Student: How does a binder grip a helical surface where greasy side chains lie among charged ones? That is the problem posed by this DUF721 domain-containing protein from a Candidatus Saccharibacteria bacterium, and our binder is a nanobody.

The target is MQSLQDIMGNRNFDEPVEVTVIKDFVRKQFQMDVGVYLQTHSITITTPSSGLAGSLRPLLHKLKKELKTEKKLFIRIG

The starting nanobody is QVQLVESGGGVVQTGDSLMLSCTVSGHISSDYYAGWFRQTPRKQREFVAAITSSLGLTIYGNSVKGRFTVSRDNAKNMVYLRMNSLKPEDTAVYFCAVLRDGPPLSRPAENYDYWGQGTQVTVSS

The predicted pose of the binder on its target:
């Protein structure tokens, strides 16, 4: 039987790899934070900055390829 | 033919920082993916870090995450590993490796096509 500490600790600190990789990339390249949300068939990147969104949108196809993901990538301002 | 030459290894103290360099030369386009691995006498070669080509996406081995940073300079065809907060367990021969056509951010050593000869890093107490 799994311990309560194992279950709660893992859930609190386990980010999917794609979320961490995308956040780290944006922070390194643009010195900005984004939200990243995984759904069954999509990854949504959120930012209040229309400038950052405009800079990221042309990179999405390459980001999808370099993540090796079948999910569609979207950007939302907010 | 592709050649990889690591440099920057040496003997340092616990808590020190060190930066390794890997010069990538020969008949290769800029589209390669790079990785760093390390080897101790008692263990199999351990994955340390990987970096993609255009966007520079990175992943790290658990034992080095937060302390090591992989980066690259495509104009110079160089790959770097900055190692901070070094510990005695980081003592190893460090290898850079290149993967031309294959999965990005690859952890298994067998996926990498070309290897350097390695550079020794020794961390004293």
């Amino acid at each position: 039987m799994q311990s309560l500490q194992d279950i709660m600790g893992n859930r609190n600190f386990d980010e999917p790899v794609e979320v961490t990789v995308i956040k780290d990339f944006v922070r390194k390249q643009f010195q900005m934070d984004v939200g990243v949300y995984l759904q069954t068939h999509s990854i949504t990147i959120t930012t209040p900055s229309s400038g950052l969104a405009g800079s990221l949108r042309p990179l999405l196809h390459k980001l999808k390829k370099e993540l090796k993901t079948e999910k569609k990538l979207f950007i939302r301002i907010g | 033919q592709v050649q990889l030459v690591e440099s920057g290894g040496g003997v340092v103290q616990t808590g020190d920082s060190l930066m390794l360099s890997c010069t990538v030369s020969g008949h290769i386009s800029s589209d390669y993916y790079a990785g760093w691995f390390r080897q101790t006498p008692r263990k199999q070669r351990e994955f340390v870090a990987a970096i993609t080509s255009s966007l520079g996406l990175t992943i790290y081995g658990n034992s080095v995450k937060g302390r090591f940073t992989v980066s690259r300079d495509n104009a110079k065809n160089m790959v770097y590993l900055r190692m901070n907060s070094l510990k005695p367990e980081d003592t190893a021969v460090y290898f850079c490796a290149v993967l031309r056509d294959g999965p990005p951010l690859s952890r298994p050593a067998e996926n990498y096509d070309y290897w350097g000869q390695g550079t020794q890093v020794t961390v004293s107490s």

Tutor: It has to cover valine, leucine and phenylalanine while leaving glutamate and lysine with water or polar partners. Every structure and outcome here comes from a prediction model, with no binding measured. Numbering runs sequentially along each chain, and each mutant is compared with the incumbent, the best design so far.

Student: The binder's Thr52, in CDR2, hydrogen-bonds to and rests against target Glu66. What does tryptophan in its place do?

Tutor: Predicted binding is far weaker, and no reliable pose emerges. The large ring probably cannot fit where the small hydroxyl-bearing side chain does.

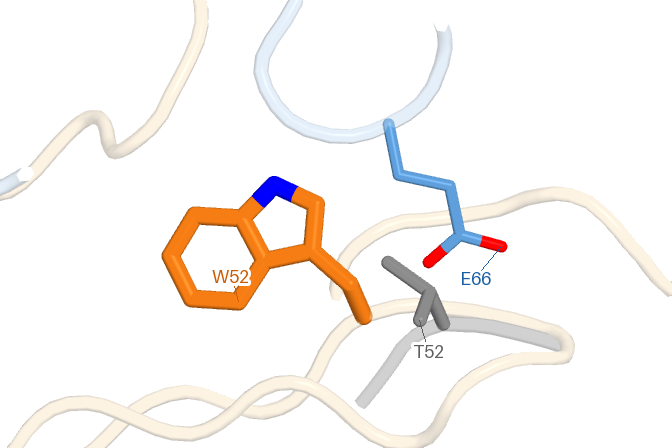
Tryptophan in place of Thr52 near target Glu66, with the old side chain gray, the new one orange and target residues blue. Throughout, dashed lines are the polar contacts of just the one model drawn; only those that persist from model to model count as bonds in the text.

Student: What about aspartate in place of Leu105, a CDR3 residue that grazes target Glu66?

Tutor: That is computed to be unfavorable. Asp105 finds no lasting contact, and the binder's Pro104 leaves Glu66. One acid may be repelling another.

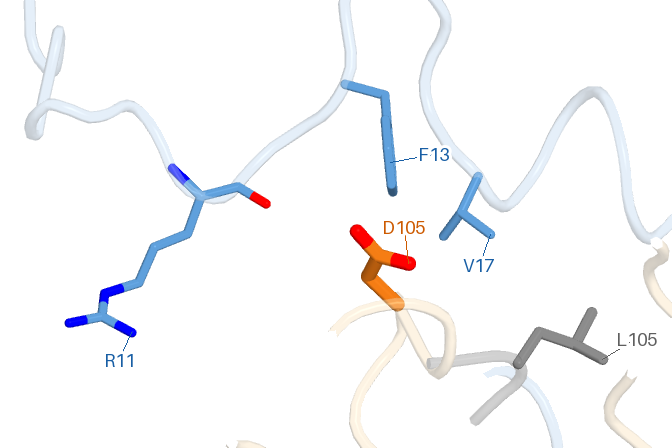
Aspartate in place of Leu105, with the old binder overlaid on the new pose and target Arg11, Phe13 and Val17 drawn.

Student: Back in CDR2, Ser53 hydrogen-bonds to target Glu66. And with proline in its place?

Tutor: Predicted affinity rises, making this the incumbent. Pro53 trades the bond for packing against Glu66. The binder's Tyr33 gains a hydrogen bond to the Glu66 backbone, Gly102 a backbone bond to target Lys68, and Pro104 a contact with target Leu67. The loops may simply seat better.

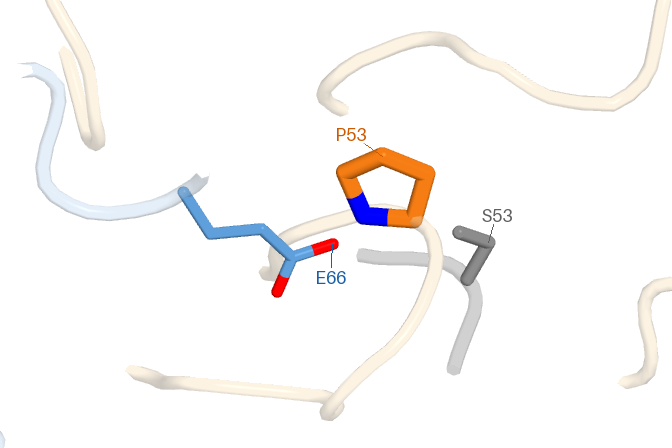
Proline in place of Ser53, beside target Glu66.

Student: Pro103, in CDR3, has no consistent contact with the target. Does serine in its place matter?

Tutor: It is expected to help, and it joins Pro53 in the incumbent. Ser103 only brushes target Lys68, while the binder loses the Gly102 bond and Pro104's packing on Leu67 and Lys68. The contacts don't account for the gain.

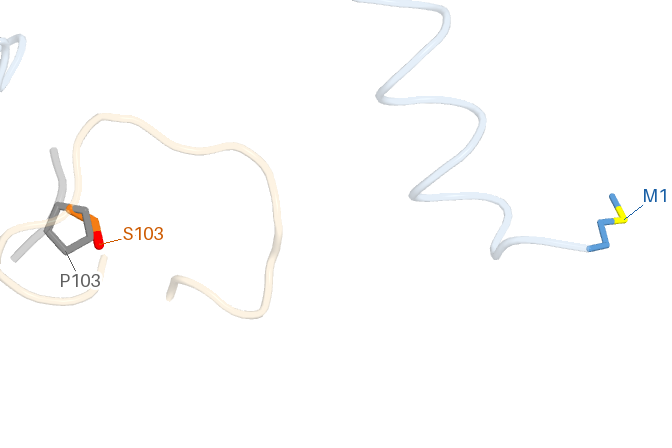
Serine in place of Pro103, with target Met1 drawn.

Student: Suppose arginine replaces Thr52, which still bonds to and packs against target Glu66.

Tutor: The mutant scores far below the incumbent, and the model cannot place it with confidence. Opposite charges might attract, but arginine's length probably matters more here.

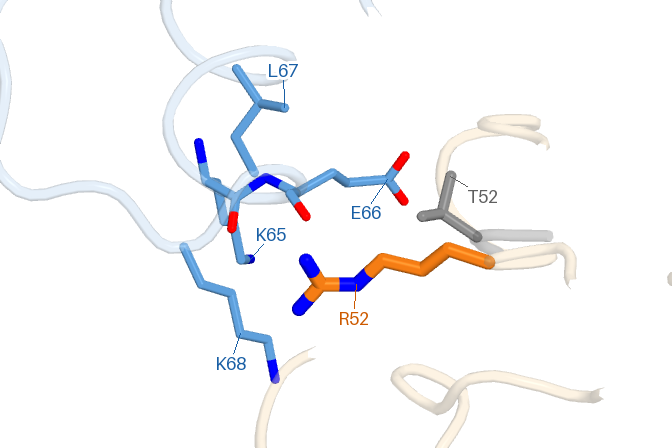
Arginine in place of Thr52, overlaid on the earlier design's pose, with target Lys65, Glu66, Leu67 and Lys68.

Student: Leu57, in CDR2, lies against target Val21, Phe25, Leu63, Glu66 and Leu67. How does histidine fare in its place?

Tutor: Predicted affinity falls sharply, with no trustworthy pose. A flat, polar ring is likely a poor match for that mostly hydrophobic patch.

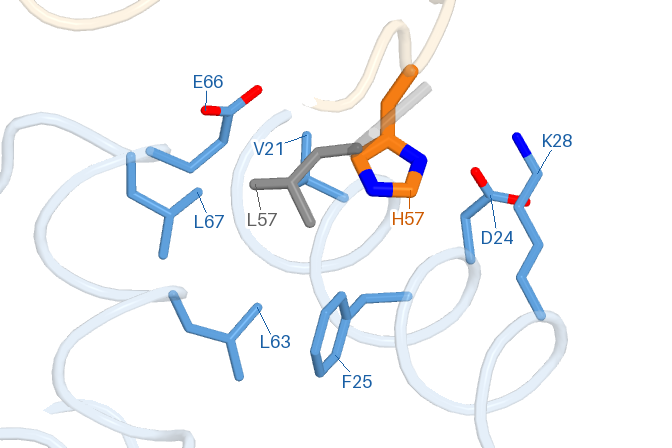
Histidine in place of Leu57, among target Val21, Asp24, Phe25, Lys28, Leu63, Glu66 and Leu67.

Student: Tyr33, in CDR1, bonds to the backbone of target Glu66 and packs on Glu66 and Lys68. What about asparagine in its place?

Tutor: Predicted binding is about the same, so the incumbent stays. Asn33 just reaches Lys68, and the binder's Ile59 picks up target Val17. The ring seems dispensable, perhaps because that new contact compensates.

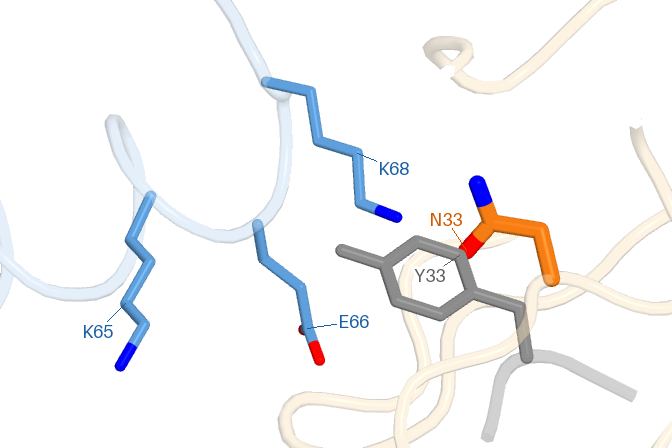
Asparagine in place of Tyr33, near target Lys65, Glu66 and Lys68.

Student: And aspartate in place of Leu57, on the patch around target Phe25 and Leu63?

Tutor: That is computed to be strongly unfavorable, and no dependable pose appears. Burying a carboxylate there, next to Glu66, would be costly. Together with histidine, it suggests this position needs a nonpolar side chain.

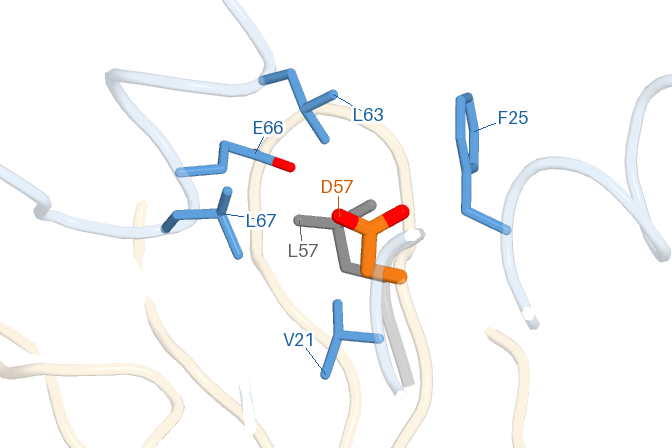
Aspartate in place of Leu57, overlaid on the earlier design's pose, with target Val21, Phe25, Leu63, Glu66 and Leu67.

Student: Ser54, in CDR2, hydrogen-bonds to target Lys62 and, through its backbone, to Glu66. What happens with threonine in its place?

Tutor: It scores level with the incumbent and is not kept. Thr54 retains the backbone bond and swaps the Lys62 bond for another to Glu66, while the binder's Ile59 meets target Val17. The exchange is plausibly an even one.

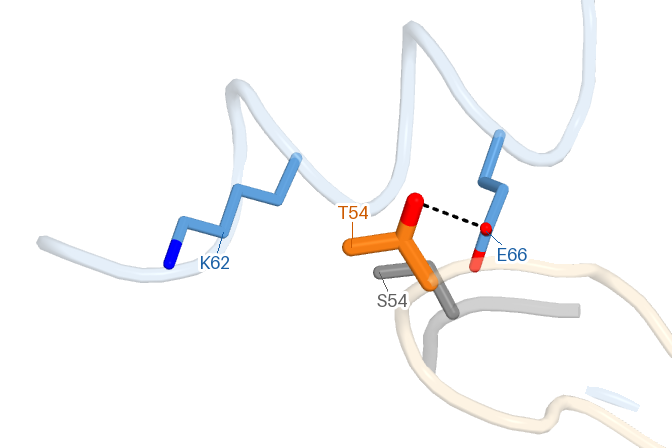
Threonine in place of Ser54, with target Lys62 and Glu66.

Student: How about leucine in place of Thr52, the hydrogen-bonding partner of target Glu66?

Tutor: It is expected to hurt badly. Leu52 packs on target Val21 and Glu66, but its hydrogen bond is gone and the pose shifts. The binder's Ser54 gains a bond to Glu66 and Ile59 reaches Val17, while Tyr33 stops packing on Glu66 and Leu57 on Leu67. Extra bulk seems to unseat the neighbors.

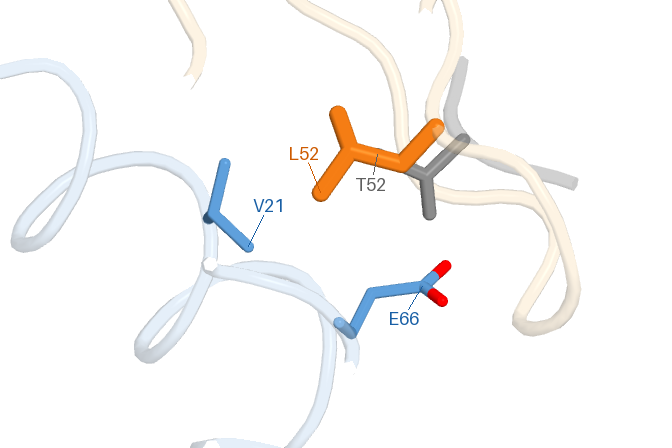
Leucine in place of Thr52, with target Val21 and Glu66.

Student: And phenylalanine in place of that same Thr52 beside target Glu66?

Tutor: Predicted binding is much weaker. Phe52 touches target Val21, Glu66 and Leu67 in a shifted pose. The binder's Ser54 bonds to Glu66, and Ile59 and Leu105 reach Val17, but Tyr33 loses its packing on Glu66. Every replacement so far is larger than threonine and lacks its hydroxyl, so size and bonding could both be responsible.

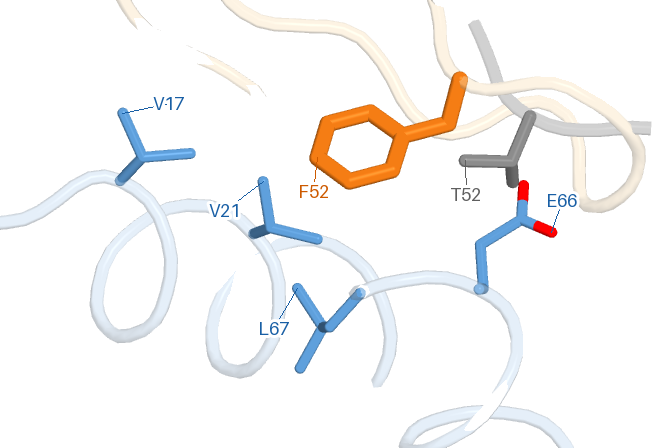
Phenylalanine in place of Thr52, with target Val17, Val21, Glu66 and Leu67.

Student: Arg107, in CDR3, makes no persistent contact with the target. What does proline do in its place?

Tutor: Predicted affinity hardly moves, and arginine stays. Pro107 has no regular partner either, though the pose shifts, with the binder's Tyr33 bonding to the backbone of target Lys65 and Leu105 packing on Lys68. The positive charge appears unnecessary.

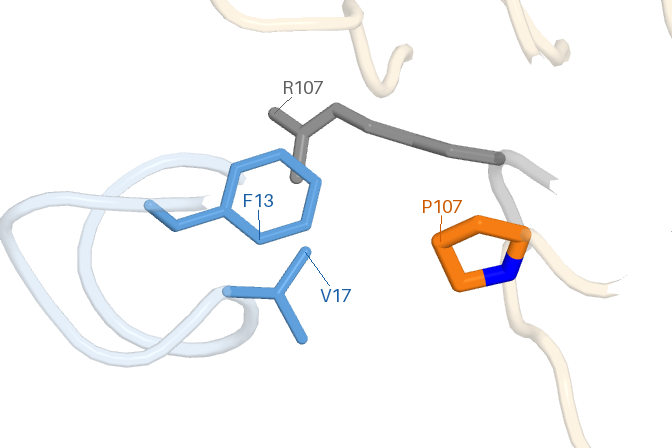
Proline in place of Arg107, with target Phe13 and Val17.

Student: The incumbent's Pro53 now only skims target Glu66. What about asparagine in its place?

Tutor: The substitution is computed to be favorable, so the incumbent now carries Asn53 and Ser103. Asparagine touches Glu66 just as lightly, which leaves the improvement unexplained by contacts.

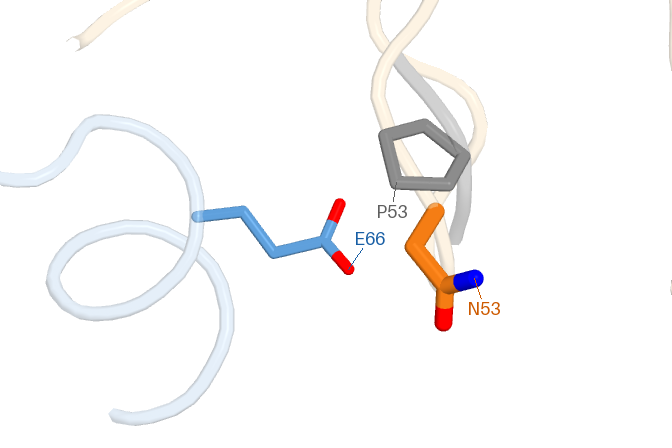
Asparagine in place of Pro53, beside target Glu66.

Student: Leu55, in CDR2, packs on target Phe25, Lys62, Leu63 and Glu66, with a backbone bond to Glu66. How does tyrosine do in its place?

Tutor: It scores below the incumbent. Tyr55 keeps all of those except Leu63. The binder's Thr52 gains packing on Glu66 as Tyr33 loses it. A flat ring probably cannot reach into the patch as branched leucine does.

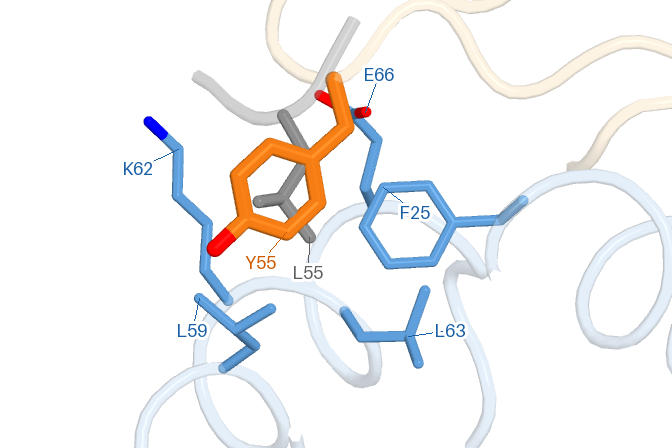
Tyrosine in place of Leu55, with target Phe25, Leu59, Lys62, Leu63 and Glu66.

Student: What about aspartate in place of Tyr33, which holds the backbone of target Glu66 and leans on Glu66 and Lys68?

Tutor: Predicted affinity drops steeply, and Asp33 holds no stable contact. Since the similarly sized asparagine was tolerated, albeit in an earlier incumbent, negative charge near Glu66 is a likelier cause than loss of the ring.

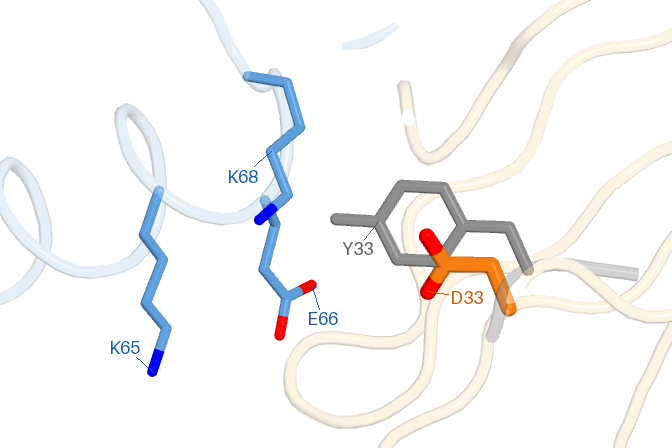
Aspartate in place of Tyr33, near target Lys65, Glu66 and Lys68.

Student: Arg107 now lightly touches target Val17. And with glutamate in its place?

Tutor: That is expected to hurt greatly. Glu107 has no steady partner. The binder's Ser103 and Leu105 gain packing on target Lys68 and Leu67 respectively, but Tyr33 loses both its bond and its packing at Glu66. Proline was tolerated, so the added negative charge may be to blame, though the contacts don't show how.

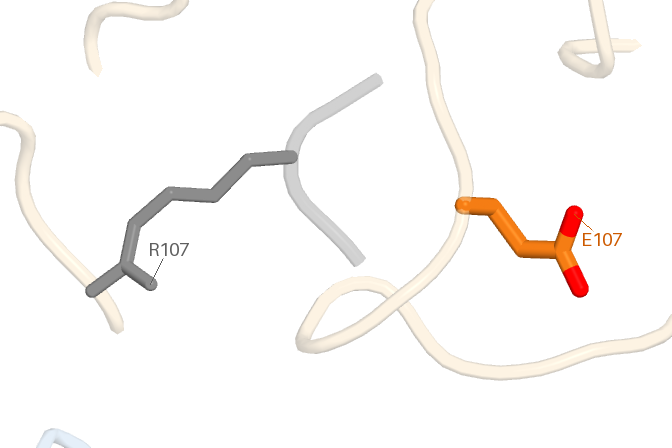
Glutamate in place of Arg107, with the old binder overlaid on the new pose and no target residue near enough to draw.

Student: Which design comes out best overall?

Tutor: The one with asparagine in place of Ser53 and serine in place of Pro103. Its predicted binding is far stronger than the starting design's, though the modelled interface is only moderately confident.

Its sequence is QVQLVESGGGVVQTGDSLMLSCTVSGHISSDYYAGWFRQTPRKQREFVAAITNSLGLTIYGNSVKGRFTVSRDNAKNMVYLRMNSLKPEDTAVYFCAVLRDGSPLSRPAENYDYWGQGTQVTVSS

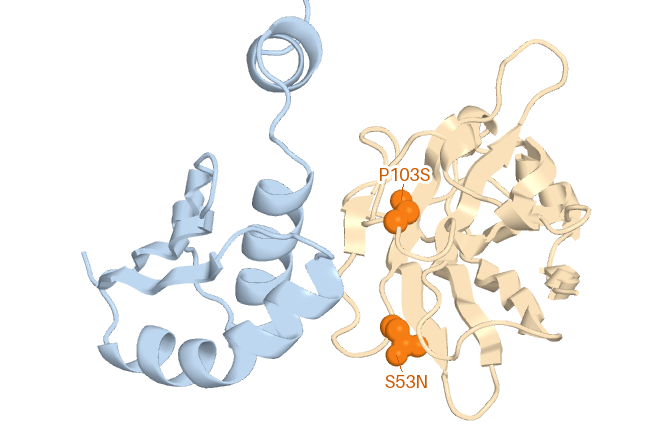
The whole final complex, with the target pale blue, the binder pale orange and side chains that differ from the start as orange spheres.

Student: So what does this target want from a binder?

Tutor: The predictions favor a CDR2 that covers the hydrophobic patch and surrounds target Glu66 with hydrogen bonds. The binder's Leu55 and Leu57 do the covering, over target Val21, Phe25, Leu63 and Leu67, and leucine is preferred to every alternative tried at either position. Glu66 takes bonds from the binder's Thr52 and Tyr33 and the backbones of Ser54 and Leu55. In the final model, the binder's Ile59 also packs on target Val17 and Val21, and its framework Lys65 forms a salt bridge with target Asp24, though neither is tested by substitution.

On the binder, the predictions favor small, hydroxyl-bearing threonine at 52, serine or threonine at 54, and a neutral residue at 33. They also favor asparagine at 53 and serine at 103, for reasons the contacts leave open. They argue against bulk at 52, tyrosine at 55, polar side chains at 57, and acids at 33, 105 or 107.